Client: The target is a head decoration protein listed as bacterial, and the sequence may be only one domain of it. The binder is a 94-residue minibinder.

Target sequence: MQASKTMTIEVSEIVDGRHPALIIRKEAVKGKGQIVPGQILAIKDGKVLPYVKGDSTAGTAFGVATTPADTAQGKDDGVNVLVHGTCRAALVVTGSGVADQADLDALALRGVWAF

Starting binder, the first reference: SEKVEELLEVLEELAEEKNFEIKVRLEPIYGGDIALAKIIKDGKIYYIQIEIRENYIFINFEKEGDKATLKAHIFYSIETAKAALRELFEEFIQ

The two are predicted to dock like this:
Amino acid sequence: MQASKTMTIEVSEIVDGRHPALIIRKEAVKGKGQIVPGQILAIKDGKVLPYVKGDSTAGTAFGVATTPADTAQGKDDGVNVLVHGTCRAALVVTGSGVADQADLDALALRGVWAF
Amino acid sequence: SEKVEELLEVLEELAEEKNFEIKVRLEPIYGGDIALAKIIKDGKIYYIQIEIRENYIFINFEKEGDKATLKAHIFYSIETAKAALRELFEEFIQ
Repeated sequence: MQASKTMTIEVSEIVDGRHPALIIRKEAVKGKGQIVPGQILAIKDGKVLPYVKGDSTAGTAFGVATTPADTAQGKDDGVNVLVHGTCRAALVVTGSGVADQADLDALALRGVWAF
Repeated sequence: SEKVEELLEVLEELAEEKNFEIKVRLEPIYGGDIALAKIIKDGKIYYIQIEIRENYIFINFEKEGDKATLKAHIFYSIETAKAALRELFEEFIQ
């Protein structure tokens, strides 16, 4: 669908839909770079940030971003996050690239199942 | 789907009429569609989540920073869902 100047539409296929999805909106921690759709997110004090395997702060998966965000100061950083349901494994990413099985296992423990 | 396109057309019409900026992330899923819209006007941000399934349409509306304006409802026809979108914009655009 071609968007007008006042409305832009981007198609994403992160959510699979085989299981009912719960998508909630969260603010992002500032100064954490770009959040891309499909990225695994951690949470700290009610705000999301990129998941980093093994990190003491960002090492626990919270969900998967379904919308992008720029976490730079002064930017709108609201993120829609899949926190329960199913998603497409090939599209799940971390800062290191496509999520590996350990990353997907961490999501599964959280109730987000990638296939 | 045809239903999501009809609802997005209503959003586009309202955005043009009332001079809103809208960014939409569309997620085609098994058995339906999810649309996640962010609306920006005059430094204010509004969120609309639309979930379209075979037998219902769910619309959730939220104004950023104001939980008192949360509105969520299930509609069983495309026409009532379209009317509800128009009403949401009218309620918040005085």

Where does the binder sit, and how firm is the evidence?

Consultant: The site centres on the target strand from Thr6 to Ser12. Its Met7, Ile9 and Val11 offer greasy surface, while Glu10 carries a negative charge. Around it lie Arg25 and the loops holding Asp16, Thr67 and Asp77. The binder's strand 1, residues 22 to 29, runs along that strand and is tied to it by backbone hydrogen bonds. The structures and the changes in binding are all computed; none has been tested in a laboratory.

Client: Step 1 is Phe20→Met/Val24→Ser. Binder Phe20, in a loop, only grazes target Thr6. Val24, in strand 1, packs against target Met7 and Ile9, and its backbone bonds to Thr8 and Glu10. What happens?

Consultant: The pair is expected to be a much weaker binder, so the reference stays. The model gives no reliable placement, so new contacts can't be read. One likely factor is that serine puts a small polar group where valine met greasy side chains.

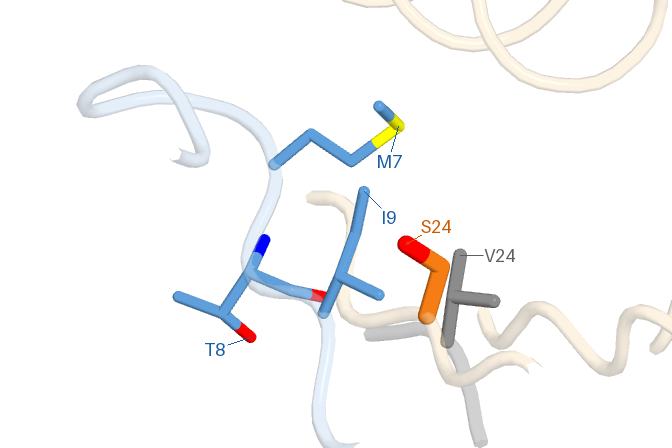
Val24→Ser laid onto the earlier design's pose near target Met7, Thr8 and Ile9, with the old side chain gray, the new one orange and the target's residues blue. In every panel, a dashed line is a polar contact in that particular model; the discussion ignores those that don't recur across predictions.

Client: Step 2 is Glu12→Phe/Leu26→Lys. Glu12, in helix 1, hydrogen-bonds to target Ser4 and packs on Met7. Leu26, in strand 1, packs on target Val11 and shares backbone bonds with Glu10 and Ser12.

Consultant: The modelled interaction gets much weaker, and neither substitution is kept. Again the pose is too uncertain to show what replaces the old contacts. Lysine's charge probably suits the surface of Val11 poorly, though Phe12 may share the blame.

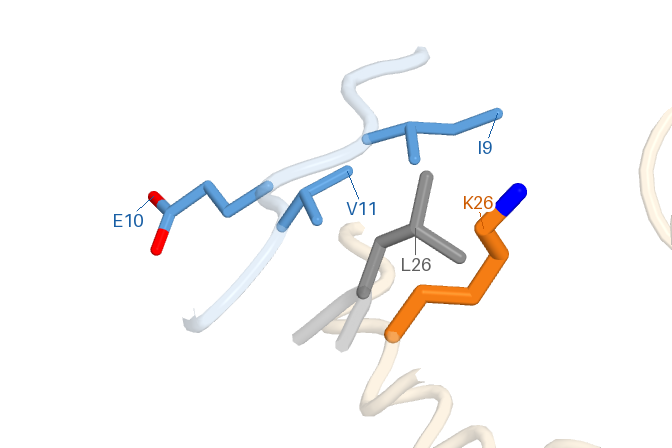
Leu26→Lys beside target Ile9, Glu10 and Val11.

Client: Step 3 is Arg25→Thr/Tyr30→Glu. Arg25, in strand 1, forms a salt bridge with target Glu10 and also packs on Ser12, Thr67 and Pro68. Tyr30, in the loop after the strand, packs on target Asp16 and Arg18 and bonds to Asp16 through its backbone.

Consultant: Together they are predicted to impair binding, and the reference is unchanged. No trustworthy pose shows the new contacts. Threonine is shorter than arginine and uncharged, so it probably can't replace either the packing or the salt bridge.

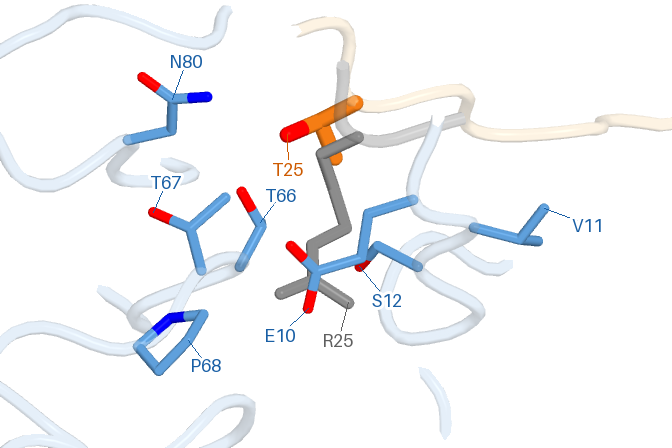
Arg25→Thr near target Glu10, Ser12, Thr67 and Pro68.

Client: Step 4 is Leu8→Ile/Ile29→Glu. Leu8, in helix 1, packs on target Met1. Ile29, near the end of strand 1, packs on target Val15, Asp16 and Gly17.

Consultant: This pair is predicted to be strongly deleterious and is dropped. The new arrangement can't be resolved, but Glu29 would bring a negative charge towards target Asp16, which is also negative. That is a plausible cause, not an isolated one.

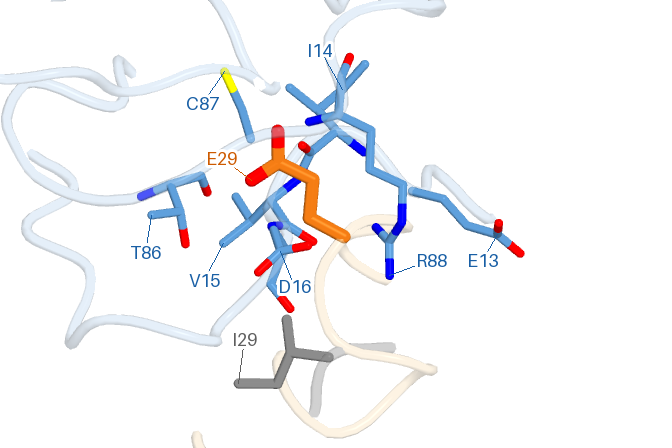
Ile29→Glu laid onto the earlier design's pose near target Val15, Asp16 and Arg88.

Client: Step 5 is Arg25→Ala/Leu26→Phe. The old residues are the salt-bridging Arg25 and the Leu26 that packs on target Val11.

Consultant: Predicted binding is weaker, and the reference holds. The pose is unclear here too. Alanine, like threonine in step 3, offers neither arginine's size nor its charge, which may explain part of the loss; the effect of Phe26 can't be separated.

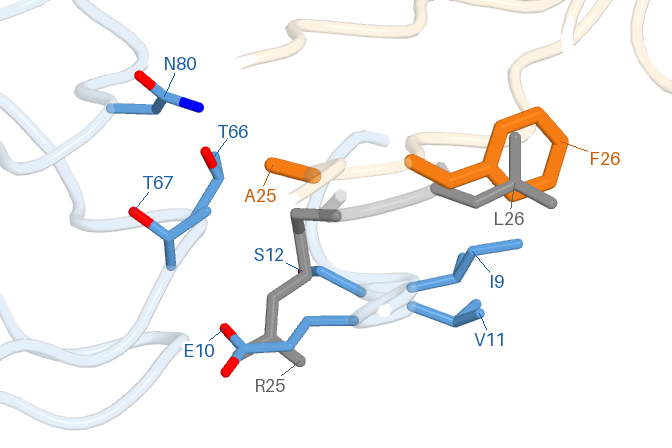
Arg25→Ala and Leu26→Phe near target Glu10, Val11 and Thr67.

Client: Step 6 is Arg25→Trp/Leu26→Tyr, at the same two positions. Does a large aromatic pair behave differently?

Consultant: It is predicted to be neutral, so the reference is not replaced. This time the contacts are readable. Trp25 packs on target Glu10 and Thr67, and Tyr26 keeps the backbone bonds but loses the packing on Val11. Binder Lys23 now forms a salt bridge with target Glu10. That new charge pair probably offsets the loss of arginine's.

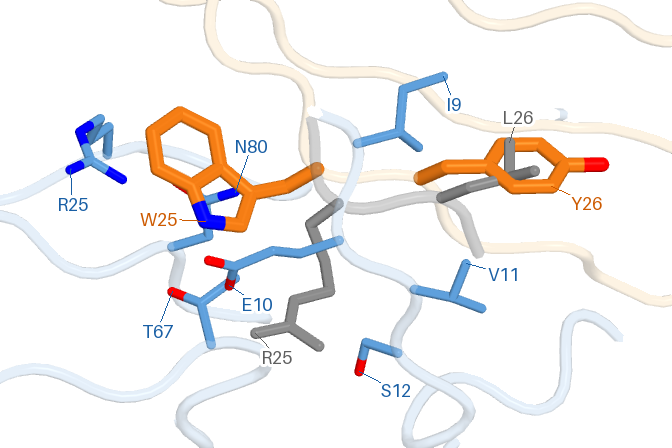
Arg25→Trp and Leu26→Tyr near target Glu10, Val11 and Thr67.

Client: Step 7 is Leu26→Tyr/Tyr47→Phe, with Arg25 retained. Tyr47, in strand 3, packs on target Arg25, and Leu26 plays the role already described.

Consultant: The modelled interaction gets weaker, and both substitutions are set aside. No dependable pose explains why. Tyr26 also appears in the neutral step 6, so it isn't harmful in every setting, but Phe47 can't be singled out either.

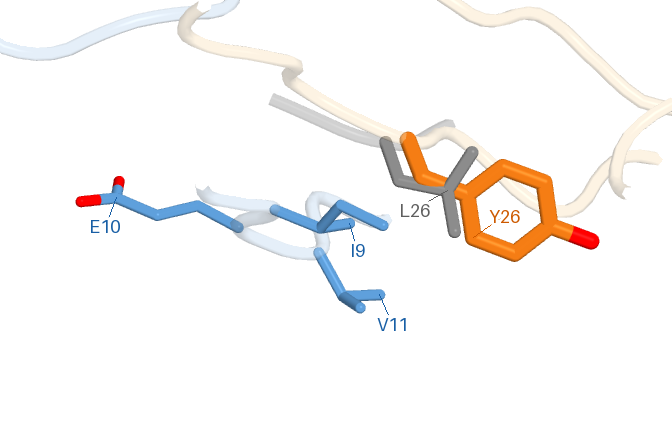
Leu26→Tyr beside target Ile9, Glu10 and Val11.

Client: Step 8 is Ile29→Leu/Glu62→Arg. Ile29 packs on target Val15, Asp16 and Gly17, while Glu62, in strand 4, makes a salt bridge with target Arg25.

Consultant: This is expected to be a weaker binder, and the reference remains. The new contacts are not defined. Arg62 would swap an attraction to target Arg25 for a repulsion between like charges, a likely contributor.

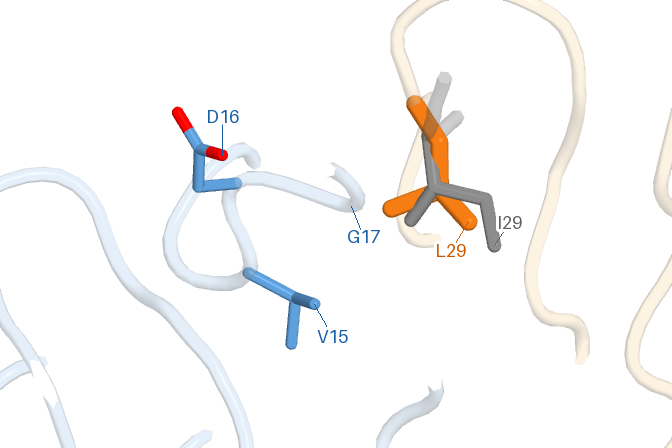
Ile29→Leu near target Val15, Asp16 and Gly17.

Client: Step 9 is Tyr30→Ile/Glu64→Tyr. Tyr30 packs on target Asp16 and Arg18 and has its backbone bond to Asp16. Glu64, in a loop, sits close to target Glu27 and Asp76, both negative like itself.

Consultant: The pair is predicted to improve binding by a large margin, and both substitutions enter the reference. Ile30 keeps the backbone bond but not the old packing. Tyr64 packs on target Glu27 and Gly78, and binder Gln49 gains a hydrogen bond to target Arg25. Removing a negative charge from an acidic patch probably helps, although the two substitutions are never separated.

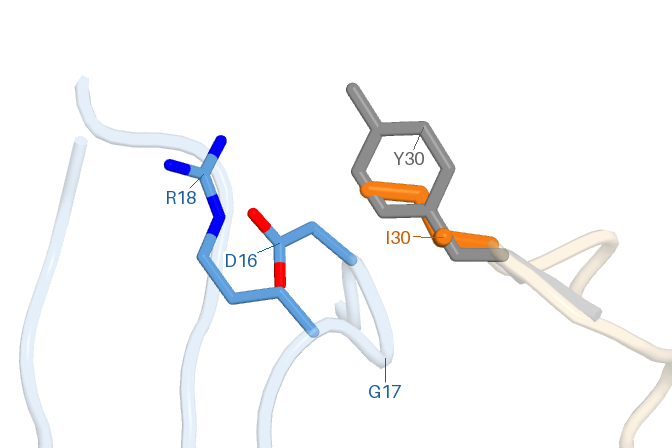
Tyr30→Ile near target Asp16, Gly17 and Arg18.

Client: Step 10 starts from that reference: Leu8→Gly/Glu27→Met. Leu8 now only brushes target Met7 and Ile9. Binder Glu27, in strand 1, hydrogen-bonds to target Ser12 and to the backbone of Ile14 and Val15.

Consultant: Predicted binding is much weaker, so the reference from step 9 stands. The model settles on no clear pose. Glycine tends to loosen helices, which may matter at position 8, but the cost of Met27 is not known separately.

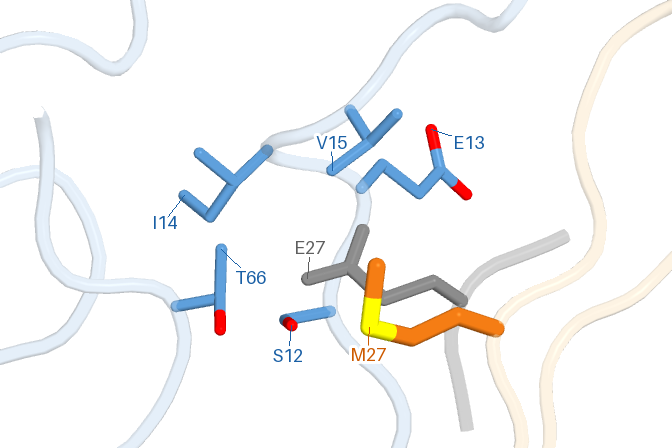
Glu27→Met laid onto the earlier design's pose near target Ser12, Glu13 and Val15.

Client: Step 11 is Val24→Asp/Arg25→His. Val24 still packs on target Met7 and Ile9, and Arg25 still pairs with Glu10 while packing on Thr67 and Pro68.

Consultant: These are predicted to be strongly deleterious together, and neither is adopted. The resulting contacts are unresolved. Aspartate probably fits badly because it places a charge against greasy Met7 and Ile9.

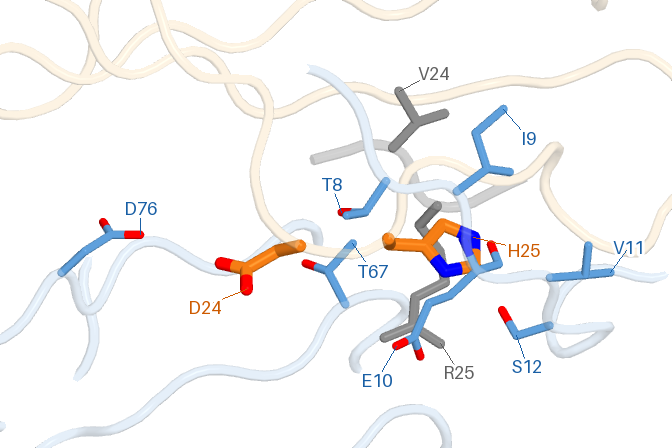
Val24→Asp and Arg25→His laid onto the earlier design's pose near target Ile9, Glu10 and Thr67.

Client: Step 12 is Arg25→Trp/Glu27→Leu. It would remove both the salt bridge from Arg25 to target Glu10 and the hydrogen bonds from binder Glu27 to Ser12, Ile14 and Val15.

Consultant: Even so, the modelled interaction gets stronger, and both substitutions join the reference. Trp25 packs on target Thr67 and Pro68, and Leu27 on Ser12 and Val15. Lys23 takes over the salt bridge with Glu10, which probably makes the loss of Arg25 affordable. How much each substitution contributes is unknown.

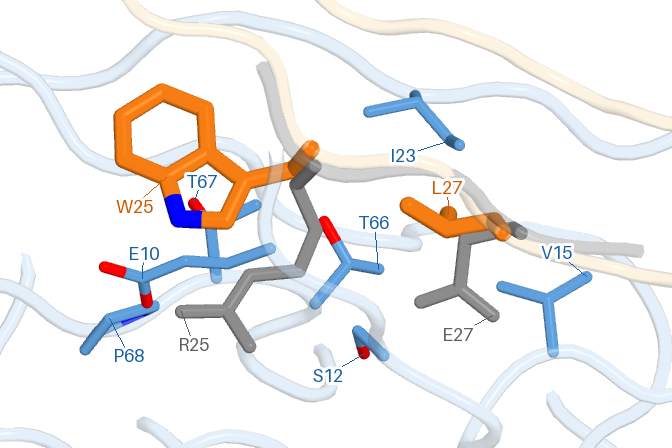
Arg25→Trp and Glu27→Leu near target Ser12, Val15, Thr67 and Pro68.

Client: Step 13 revisits two earlier positions with Ile30→Leu/Tyr64→Ser. Ile30 packs on target Asp16 and bonds to it through its backbone. Tyr64 packs on Asp77 and Gly78 and hydrogen-bonds to the backbone of Asp77.

Consultant: The pair is predicted to impair binding, leaving the reference as it is. Leu30 keeps the backbone bond but packs on target Arg18 instead. Ser64 still hydrogen-bonds to Asp77 but loses the packing, probably because it is so much smaller than tyrosine.

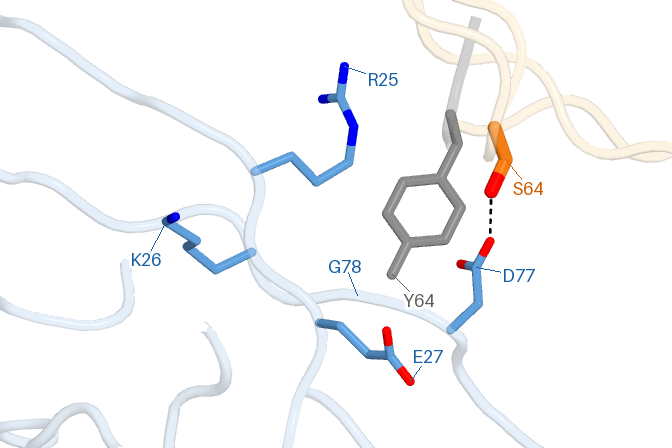
Tyr64→Ser near target Glu27, Asp77 and Gly78.

Client: Step 14 is Val24→Ile/Glu62→Leu. Val24 has its usual place over target Met7 and Ile9; Glu62 packs on target Arg25 and forms a salt bridge with it.

Consultant: This is expected to be a far weaker binder, and it is rejected. Ile24 reproduces valine's contacts, whereas Leu62 has no steady contact with the target. Gln49 also loses its bond to target Arg25. The missing salt bridge is a reasonable suspect, but the contacts don't clear Ile24.

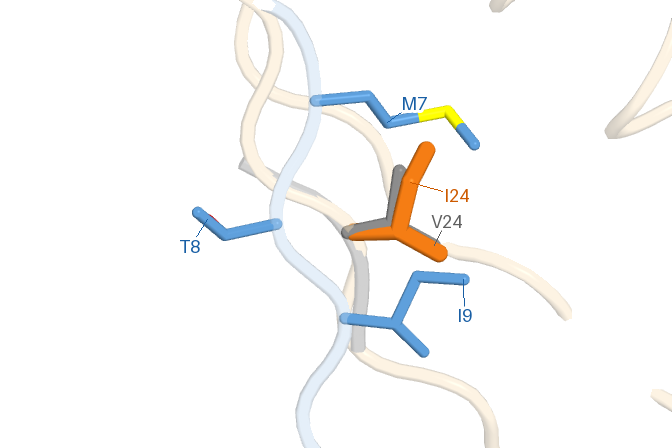
Val24→Ile near target Met7, Thr8 and Ile9.

Client: Step 15 is Glu16→Trp/Gln49→Val. Glu16, in helix 1, has no steady target contact in the reference, and Gln49, in strand 3, hydrogen-bonds to target Arg25.

Consultant: Predicted binding is weaker, and the reference is retained. Trp16 merely skims target Thr6, while Val49 touches nothing steadily. Valine's side chain can't hydrogen-bond, so losing the link to Arg25 probably counts.

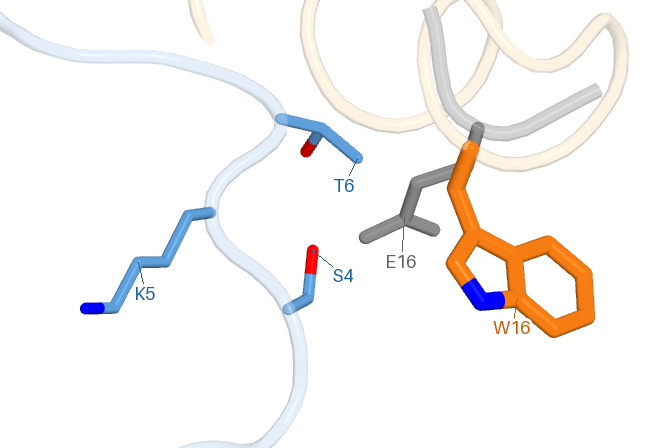
Glu16→Trp near target Ser4, Lys5 and Thr6.

Client: Step 16 is Glu21→Leu/Leu27→Tyr. Glu21, in a loop, has marginal contact with target Thr6, and Leu27 packs on Ser12 and Val15.

Consultant: The combination is predicted to be deleterious, and the reference keeps its place. Yet Leu21 packs on Thr6, and Tyr27 adds packing on target Ile23 and Thr66 and hydrogen bonds to Thr66 and Asn80. Elsewhere, Trp25 leaves Pro68 and Gln49 loses its bond to Arg25. The contacts don't settle why the balance is unfavourable.

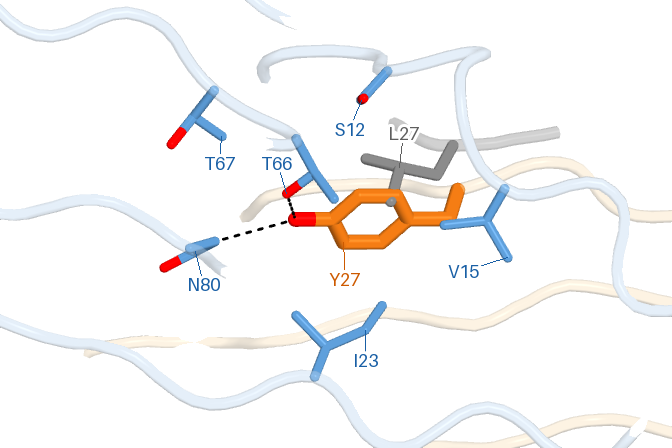
Leu27→Tyr near target Ser12, Val15, Thr66 and Asn80.

Client: Which design is the overall best, and how does it differ from the start?

Consultant: It is the reference set at step 12, carrying Arg25→Trp, Glu27→Leu, Tyr30→Ile and Glu64→Tyr. It is predicted to bind far more strongly than the starting design.

Final binder: SEKVEELLEVLEELAEEKNFEIKVWLLPIIGGDIALAKIIKDGKIYYIQIEIRENYIFINFEKYGDKATLKAHIFYSIETAKAALRELFEEFIQ

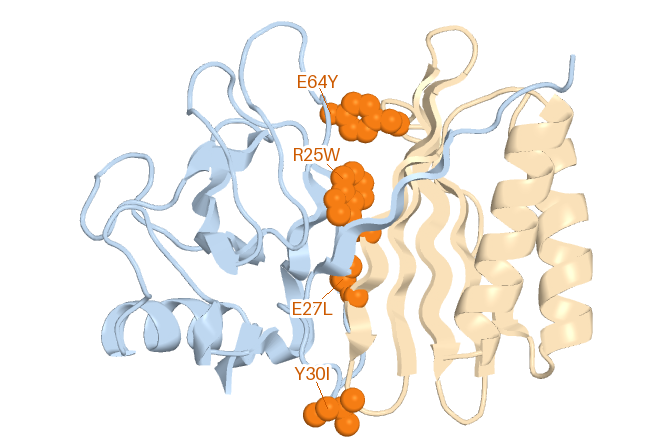
The whole final complex, with the target pale blue, the binder pale orange and the side chains that differ from the start shown as orange spheres.

Client: What does this target want from a binder?

Consultant: The predictions favor a strand laid along target residues Thr6 to Ser12, with a greasy side chain at position 24 facing Met7 and Ile9. Valine is the safe choice there: serine, aspartate and isoleucine all appear in much weaker pairs, though never alone. Leucine suits position 26, where no replacement brings a gain.

At position 25, tryptophan does well beside Leu27, with Lys23 answering target Glu10; threonine, alanine and histidine appear only in losing pairs. Leucine is favored at 27 over methionine or tyrosine, and isoleucine at 29 and 30, again judged from paired substitutions.

Around the edge, Tyr64 suits the patch near Asp77 and Gly78 better than glutamate or serine seem to. Glu62 and Gln49 are worth keeping for target Arg25, since every step that replaces either is predicted to be weaker.

What to avoid follows from charge and size: charged groups against Met7, Ile9 and Val11, negative ones near Asp16 or the acidic pair Glu27 and Asp76, positive ones facing Arg25, and small side chains at positions 25 and 64. Extra contacts alone are no guarantee, as step 16 shows.